# Interface mutations in a minibinder against a sensor histidine kinase

The target is a sensor histidine kinase from Actinomycetes, possibly a single domain of it.

Target sequence: LEREQVMRADQARAQERARIAREMHDVVAHRVSLMVMHAGALEVGTSDSRTAQAAALIGDIGREALTNLRDVLGVLRAPALPAPRAPQPTLADLDGLLDQSRALGIALTRHDEGEARSLGPTVERTAYRVVQEALTNVHKHAGETSADVSIRFLPSSLEVVVANHPPVRQAAPLPESGWGLVGLRERVELVGGTLHTGHREDGGFELRARIPA

Starting binder sequence: SYERVKIYIYDSETGEPLVKPVESIVEDYTQLFIKTDNGLVVGIMADDDKVLFLANAPKKGDLETSPIKEAPFDGEVELTLGDEKITVKVEVLN

All structures and outcomes described here come from computational prediction, and none from measurement.

## Design 1

The binder receives Tyr2Gln, Glu23Gln and Lys35Met. Its N-terminal Tyr2 rests on target Ala86, Pro87 and Pro89; in the strands, Glu23 grazes target Gly96 and Leu97, and Lys35 lies against target Leu104.

The design ranks far lower than the start. No reliable placement emerges, so contacts cannot explain the result, although losing an aromatic ring beside prolines may contribute.

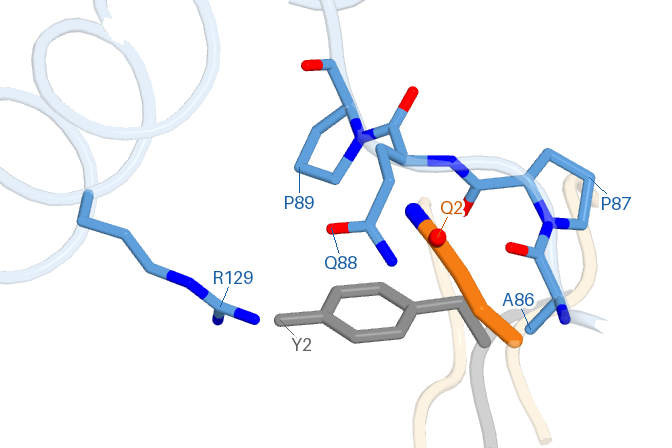
Tyr2Gln overlaid on the earlier pose near target Pro87 and Pro89, with the old side chain gray, the new orange and target residues blue. Here and below, any dashes link polar atoms that lie close in one sampled model; the discussion ignores those that don't recur across predictions.

## Design 2

Ile34Phe, Leu54Phe and Leu63Tyr introduce aromatic rings. Strand residue Ile34 skims target Leu104, Leu54 in strand 5 meets target Met37 and His38, and loop residue Leu63 contacts target Leu42 and Gly45.

The combination is predicted to be very harmful relative to the start. Its pose is uncertain, leaving crowding against the target helix as only a conjecture.

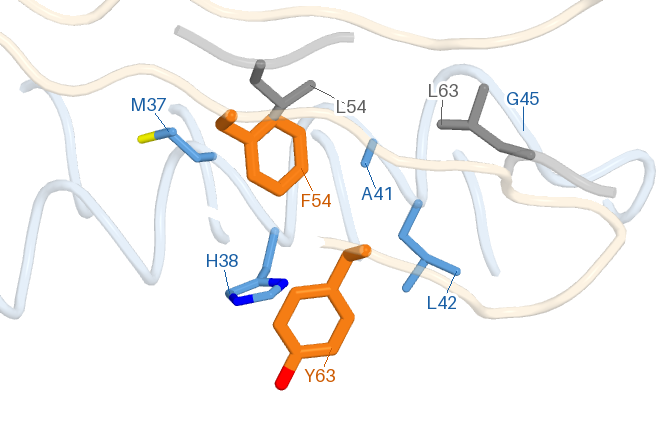
Leu54Phe and Leu63Tyr with target Met37, His38, Leu42 and Gly45.

## Design 3

Gly43Tyr and Asn56Thr alter strands 4 and 5. Gly43 scarcely reaches target Met37, while Asn56 sits against target Ala41 and hydrogen-bonds to its backbone.

The modelled interaction gets much stronger, and this design becomes the running best. Tyr43 covers target Met37 and Gly40, whereas Thr56 only brushes target Ala41 and Val44. The binder shifts, its Ser24 exchanging a hydrogen bond to target Gln100 for one to Gln132. The ring plausibly fills the hollow that glycine leaves on the helix, but neither mutation is tested alone.

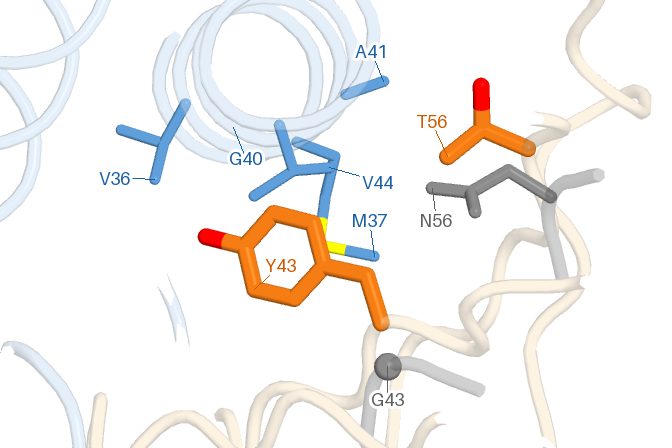
Gly43Tyr and Asn56Thr with target Met37, Gly40 and Ala41.

## Design 4

The mutations are Ile25Val, Tyr43Gln and Ile68Leu. Ile25 in strand 2 contacts target Pro89, Asp93 and Tyr128; Tyr43 covers target Met37 and Gly40; loop residue Ile68 meets target Leu34, Met37 and His38.

This design ranks worse than the running best. Val25 loses target Asp93 and Leu68 loses target His38, while Gln43 keeps both partners and hydrogen-bonds to the target's Met37 backbone. Isoleucine's reach and branching may suit these surfaces better.

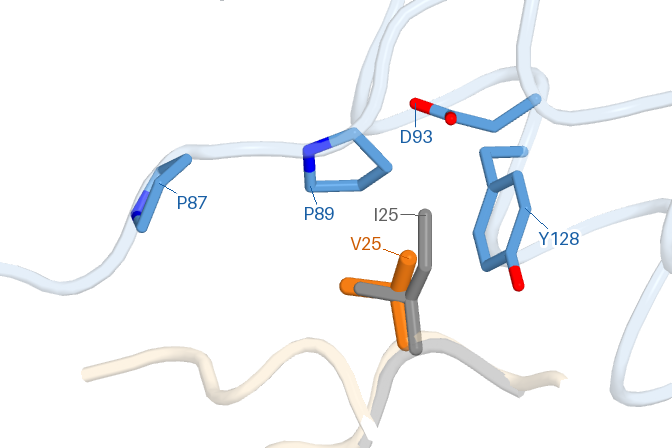
Ile25Val with target Pro89, Asp93 and Tyr128.

## Design 5

Tyr29Phe accompanies Tyr43Leu and Thr87Ser. Loop residue Tyr29 lies on target Leu66 and Thr67, its backbone hydrogen-bonding to target Arg63. Tyr43 rests on target Met37 and Gly40, and the binder's Thr87 has no consistent partner.

Together they are computed to be strongly unfavorable, and the binder cannot be placed with confidence. Either tyrosine could matter, but no contacts are available to decide.

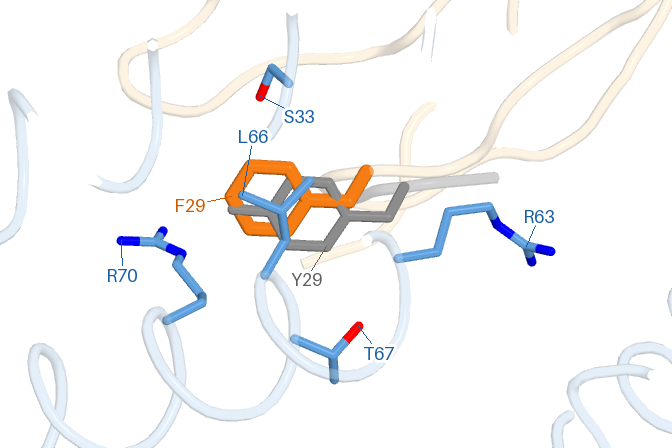
Tyr29Phe with target Arg63, Leu66 and Thr67.

## Design 6

This design combines Asp28Ser, Gln31Met and Lys59Glu. Loop residue Asp28 forms a salt bridge with target Arg70, Gln31 in strand 3 leans on target Arg63, and loop residue Lys59 grazes target Gly45.

It ranks far lower than the running best. In a shifted pose, Ser28 and Glu59 lack steady contacts, Met31 turns to target Met37 and Gly40, and hydrogen bonds to target Gln132 disappear. Removing the carboxylate beside an arginine is one likely cost.

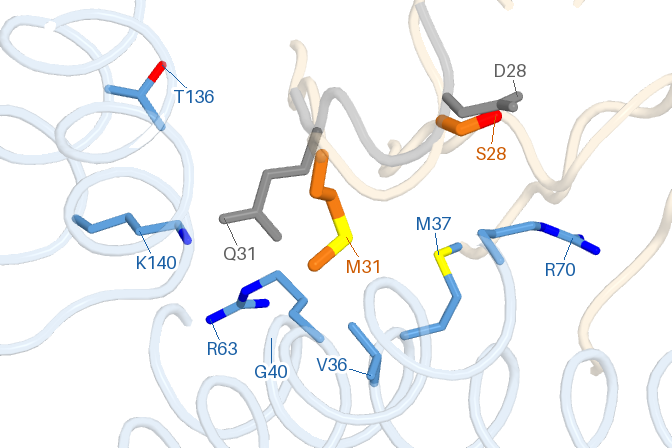
Gln31Met and Asp28Ser with target Met37, Arg63 and Arg70.

## Design 7

Tyr2Asn, Asp28Tyr and Lys59Ser all fall in loops. Tyr2 now contacts target Gln88, Pro89 and Arg125, Asp28 pairs with target Arg70, and Lys59 skims target Gly45.

The modelled interaction gets much weaker. The binder moves, Asn2 and Ser59 disengage, and Tyr28 touches target Arg70 without a salt bridge. Lost aromatic packing and lost charge pairing may both contribute.

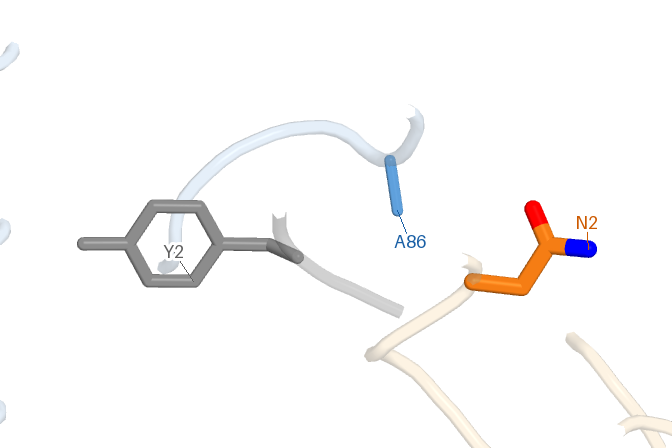
Tyr2Asn near target Ala86, with the earlier binder overlaid on the new pose.

## Design 8

Val22Gly and Phe53Asn replace hydrophobic strand residues. Val22 lightly touches target Gln100 and Leu104, and Phe53 hardly reaches target Met37.

The pair is predicted to be very harmful. Asn53 contacts target Met37, but the pose changes and binder Leu52 and Leu54 lose that methionine. Since the original contacts are marginal, the cost may lie in destabilizing the binder's sheet.

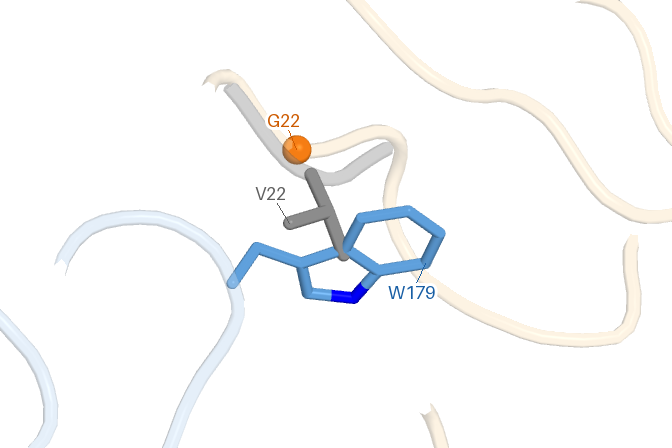
Val22Gly with target Trp179, the earlier binder superimposed on the new pose.

## Design 9

Tyr43Val, Met45Ser and Glu70Ser shorten strand side chains. Tyr43 covers target Met37 and Gly40, Met45 spans target Ser33, Val36 and Met37, and Glu70 brushes target His30.

The result ranks far worse than the running best. As the binder shifts, Val43 retains only target Met37, Ser45 scarcely reaches it, and Ser70 has no stable partner. Strand 4 probably needs long side chains to reach this helix.

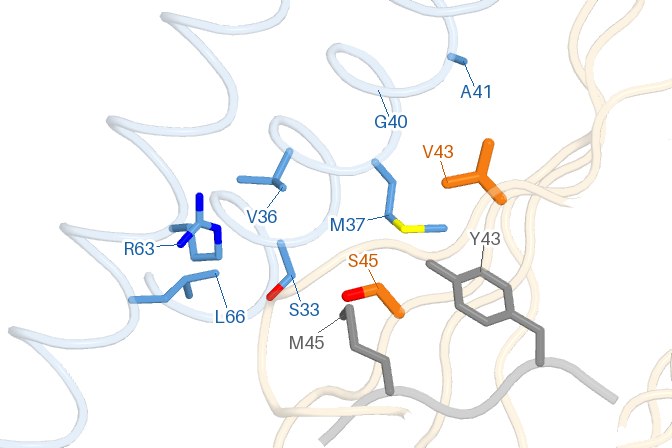
Met45Ser and Tyr43Val with target Ser33, Val36, Met37 and Gly40.

## Design 10

The loops receive Tyr2Arg, Lys20Arg and Lys59Gln. Tyr2 lies against target Gln88, Pro89 and Arg125, while Lys20 and Lys59 graze target Ala103 and Gly45, respectively.

These mutations are computed to be unfavorable. Arg2 keeps only target Gln88, and the other two contacts stay marginal. Position 2 is therefore the likeliest cause, since arginine gives up the proline contact and brings positive charge near target Arg125.

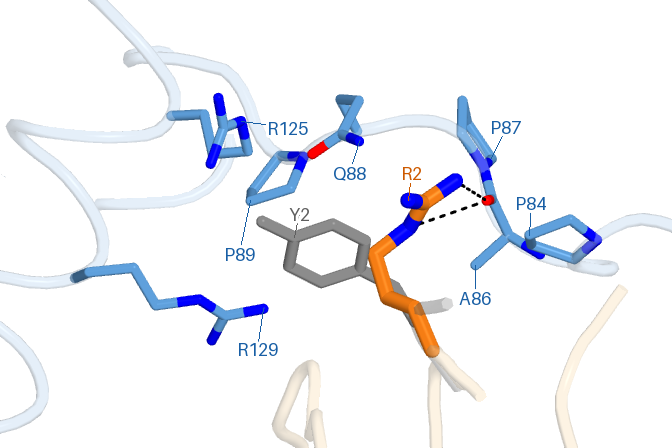
Tyr2Arg with target Gln88, Pro89 and Arg125.

## Design 11

Tyr43Gln is paired with Leu52Lys in strand 5. Both original residues contact target Met37, and the tyrosine also covers target Gly40.

The design ranks far lower than the running best and yields no dependable pose. Design 4 remains docked with Gln43, so suspicion falls on the charged lysine beside a hydrophobic methionine.

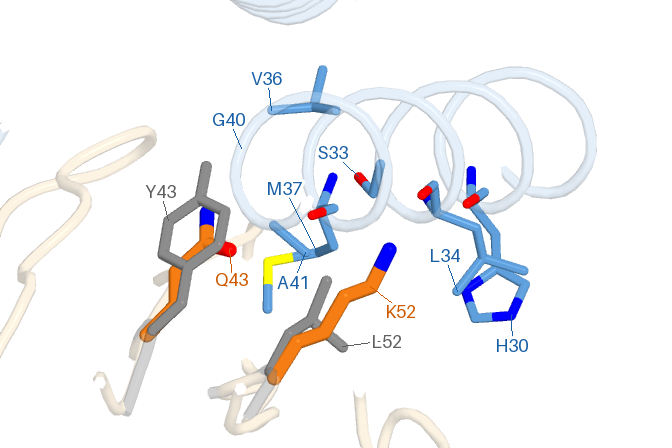
Tyr43Gln and Leu52Lys overlaid on the earlier pose near target Met37 and Gly40.

## Design 12

The mutations are Glu3Tyr, Pro58Val and Thr65Ile. Glu3 in strand 1 has no steady partner, Pro58 in strand 5 rests on target Gly45, and loop residue Thr65 skims target Ala41.

The set is predicted to be helpful and is carried forward in the new running best. Tyr3 lies along target Ala83, Pro84 and Arg85, Ile65 meets target His38 and Ala41, and Val58 makes only glancing contacts. Added packing at positions 3 and 65 probably accounts for the gain, though their shares cannot be separated.

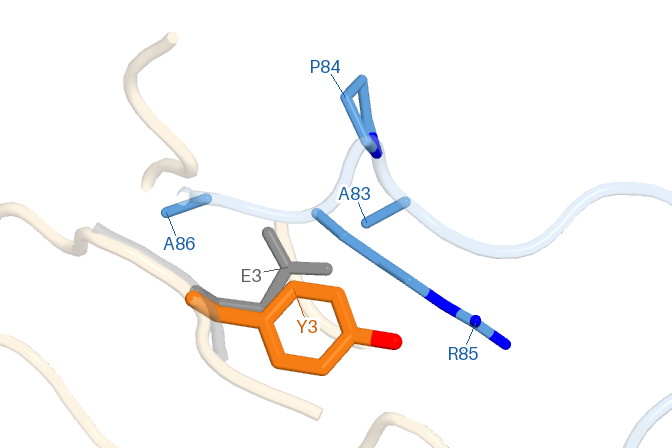
Glu3Tyr with target Ala83, Pro84 and Arg85.

## Design 13

Ile25Leu, Phe33Leu and Ile68Leu each introduce leucine. Ile25 contacts target Pro89, Asp93 and Tyr128; Phe33 in strand 3 bridges target Gly40, Val44, Thr136 and Lys140; Ile68 meets target Leu34, Met37 and His38.

The modelled interaction gets weaker. Leu25 preserves its contacts, Leu33 trades target Gly40 and Thr136 for His139, and Leu68 again loses target His38. Shape therefore seems to matter at positions 33 and 68, beyond hydrophobicity alone.

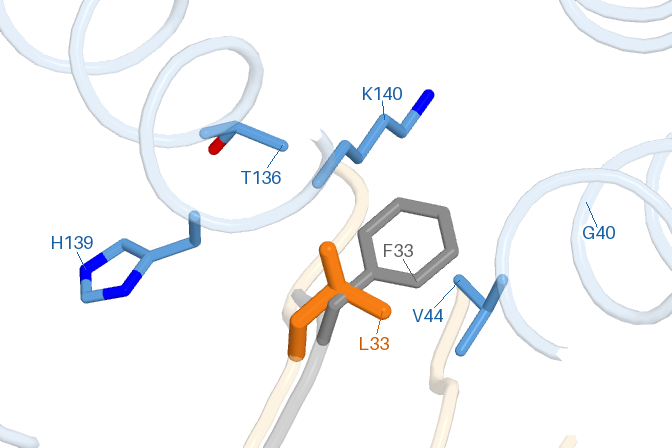
Phe33Leu with target Gly40, Val44, Thr136 and Lys140.

## Design 14

Asp47Met comes with Glu70Thr and Phe73Leu. Asp47 in strand 4 grazes target Ser33, Glu70 in strand 6 hydrogen-bonds to target His30, and loop residue Phe73 has no lasting target contact.

This design ranks far worse than the running best. Met47 reaches target Ala29 and Ser33, but Thr70 loses the histidine and the pose shifts. The lost hydrogen bond, or altered packing within the binder, may outweigh the added contact.

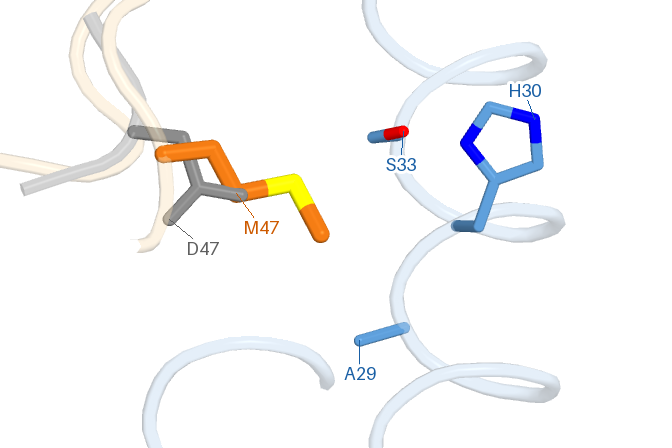
Asp47Met with target Ala29, His30 and Ser33.

## Design 15

Tyr3Trp, Asp48Tyr and Ile65Met are introduced together. Tyr3 lines target Ala83 through Arg85, loop residue Asp48 forms a salt bridge with target Arg70, and Ile65 contacts target His38 and Ala41.

The combination is computed to be strongly unfavorable. Trp3 merely brushes target Ala86, Tyr48 touches target Arg70 without pairing charges, and Met65 exchanges target His38 for Leu42. The larger ring apparently fits the target loop poorly, and the missing salt bridge may add to the cost.

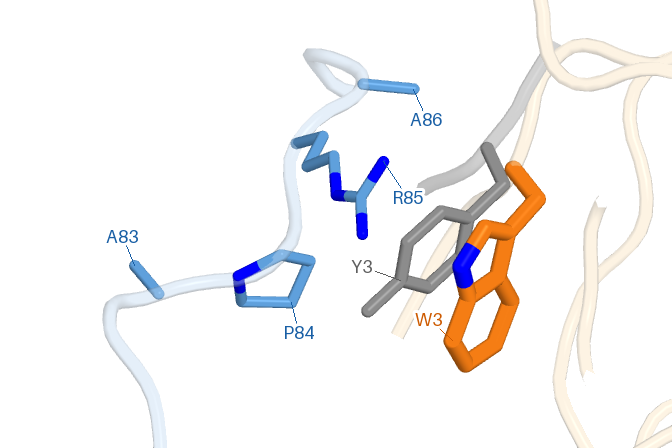
Tyr3Trp with target Ala83, Pro84, Arg85 and Ala86.

## Design 16

Tyr2Leu, Tyr3Val and Thr56Ile introduce aliphatic side chains. Tyr2 contacts target Ala86, Gln88 and Pro89, Tyr3 follows target Ala83 through Arg85, and Thr56 touches target Met37.

The design ranks far lower than the running best. Leu2 keeps a backbone hydrogen bond with target Ala86 but packs only against Gln88, and Val3 nearly disengages. Ile56 adds target Ala41, which seemingly cannot compensate for losing both rings.

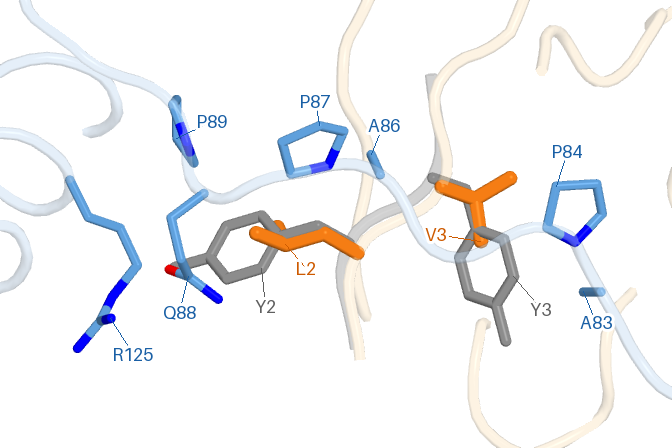
Tyr2Leu and Tyr3Val with target Pro84, Ala86, Gln88 and Pro89.

## The resulting binder and the target's preferences

Design 12 is the overall best, ranking far higher than the start with a confidently predicted interface. It carries Glu3Tyr, Gly43Tyr, Asn56Thr, Pro58Val and Thr65Ile.

Final binder sequence: SYYRVKIYIYDSETGEPLVKPVESIVEDYTQLFIKTDNGLVVYIMADDDKVLFLATAVKKGDLEISPIKEAPFDGEVELTLGDEKITVKVEVLN

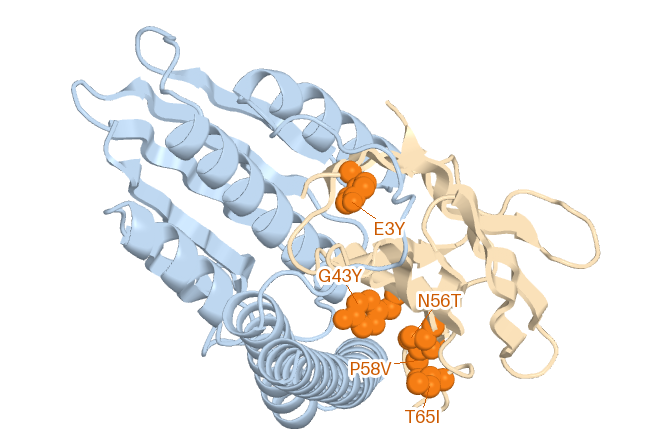
The final complex, with the target pale blue, the binder pale orange and side chains that differ from the start as orange spheres.

Because every design changes several residues, individual preferences are inferences. The predictions favor tyrosines at binder positions 2 and 3 along the target's proline-rich loop. Against the target helix bearing Met37 and Gly40, they favor aromatic binder residues at 33 and 43, methionine at 45, leucines at 52 and 54, and isoleucines at 65 and 68. They also favor binder Ile25 against target Pro89 and Tyr128, binder Asp28 and Asp48 beside target Arg70, and binder Glu70 near target His30.

The predictions disfavor neutralizing those acids, shortening the side chains at 43 and 45, placing charge beside target Met37, and stripping hydrophobic residues from the binder's strands. Extra bulk is no substitute for fit, as designs with tryptophan at 3 or rings at 54 and 63 rank far lower.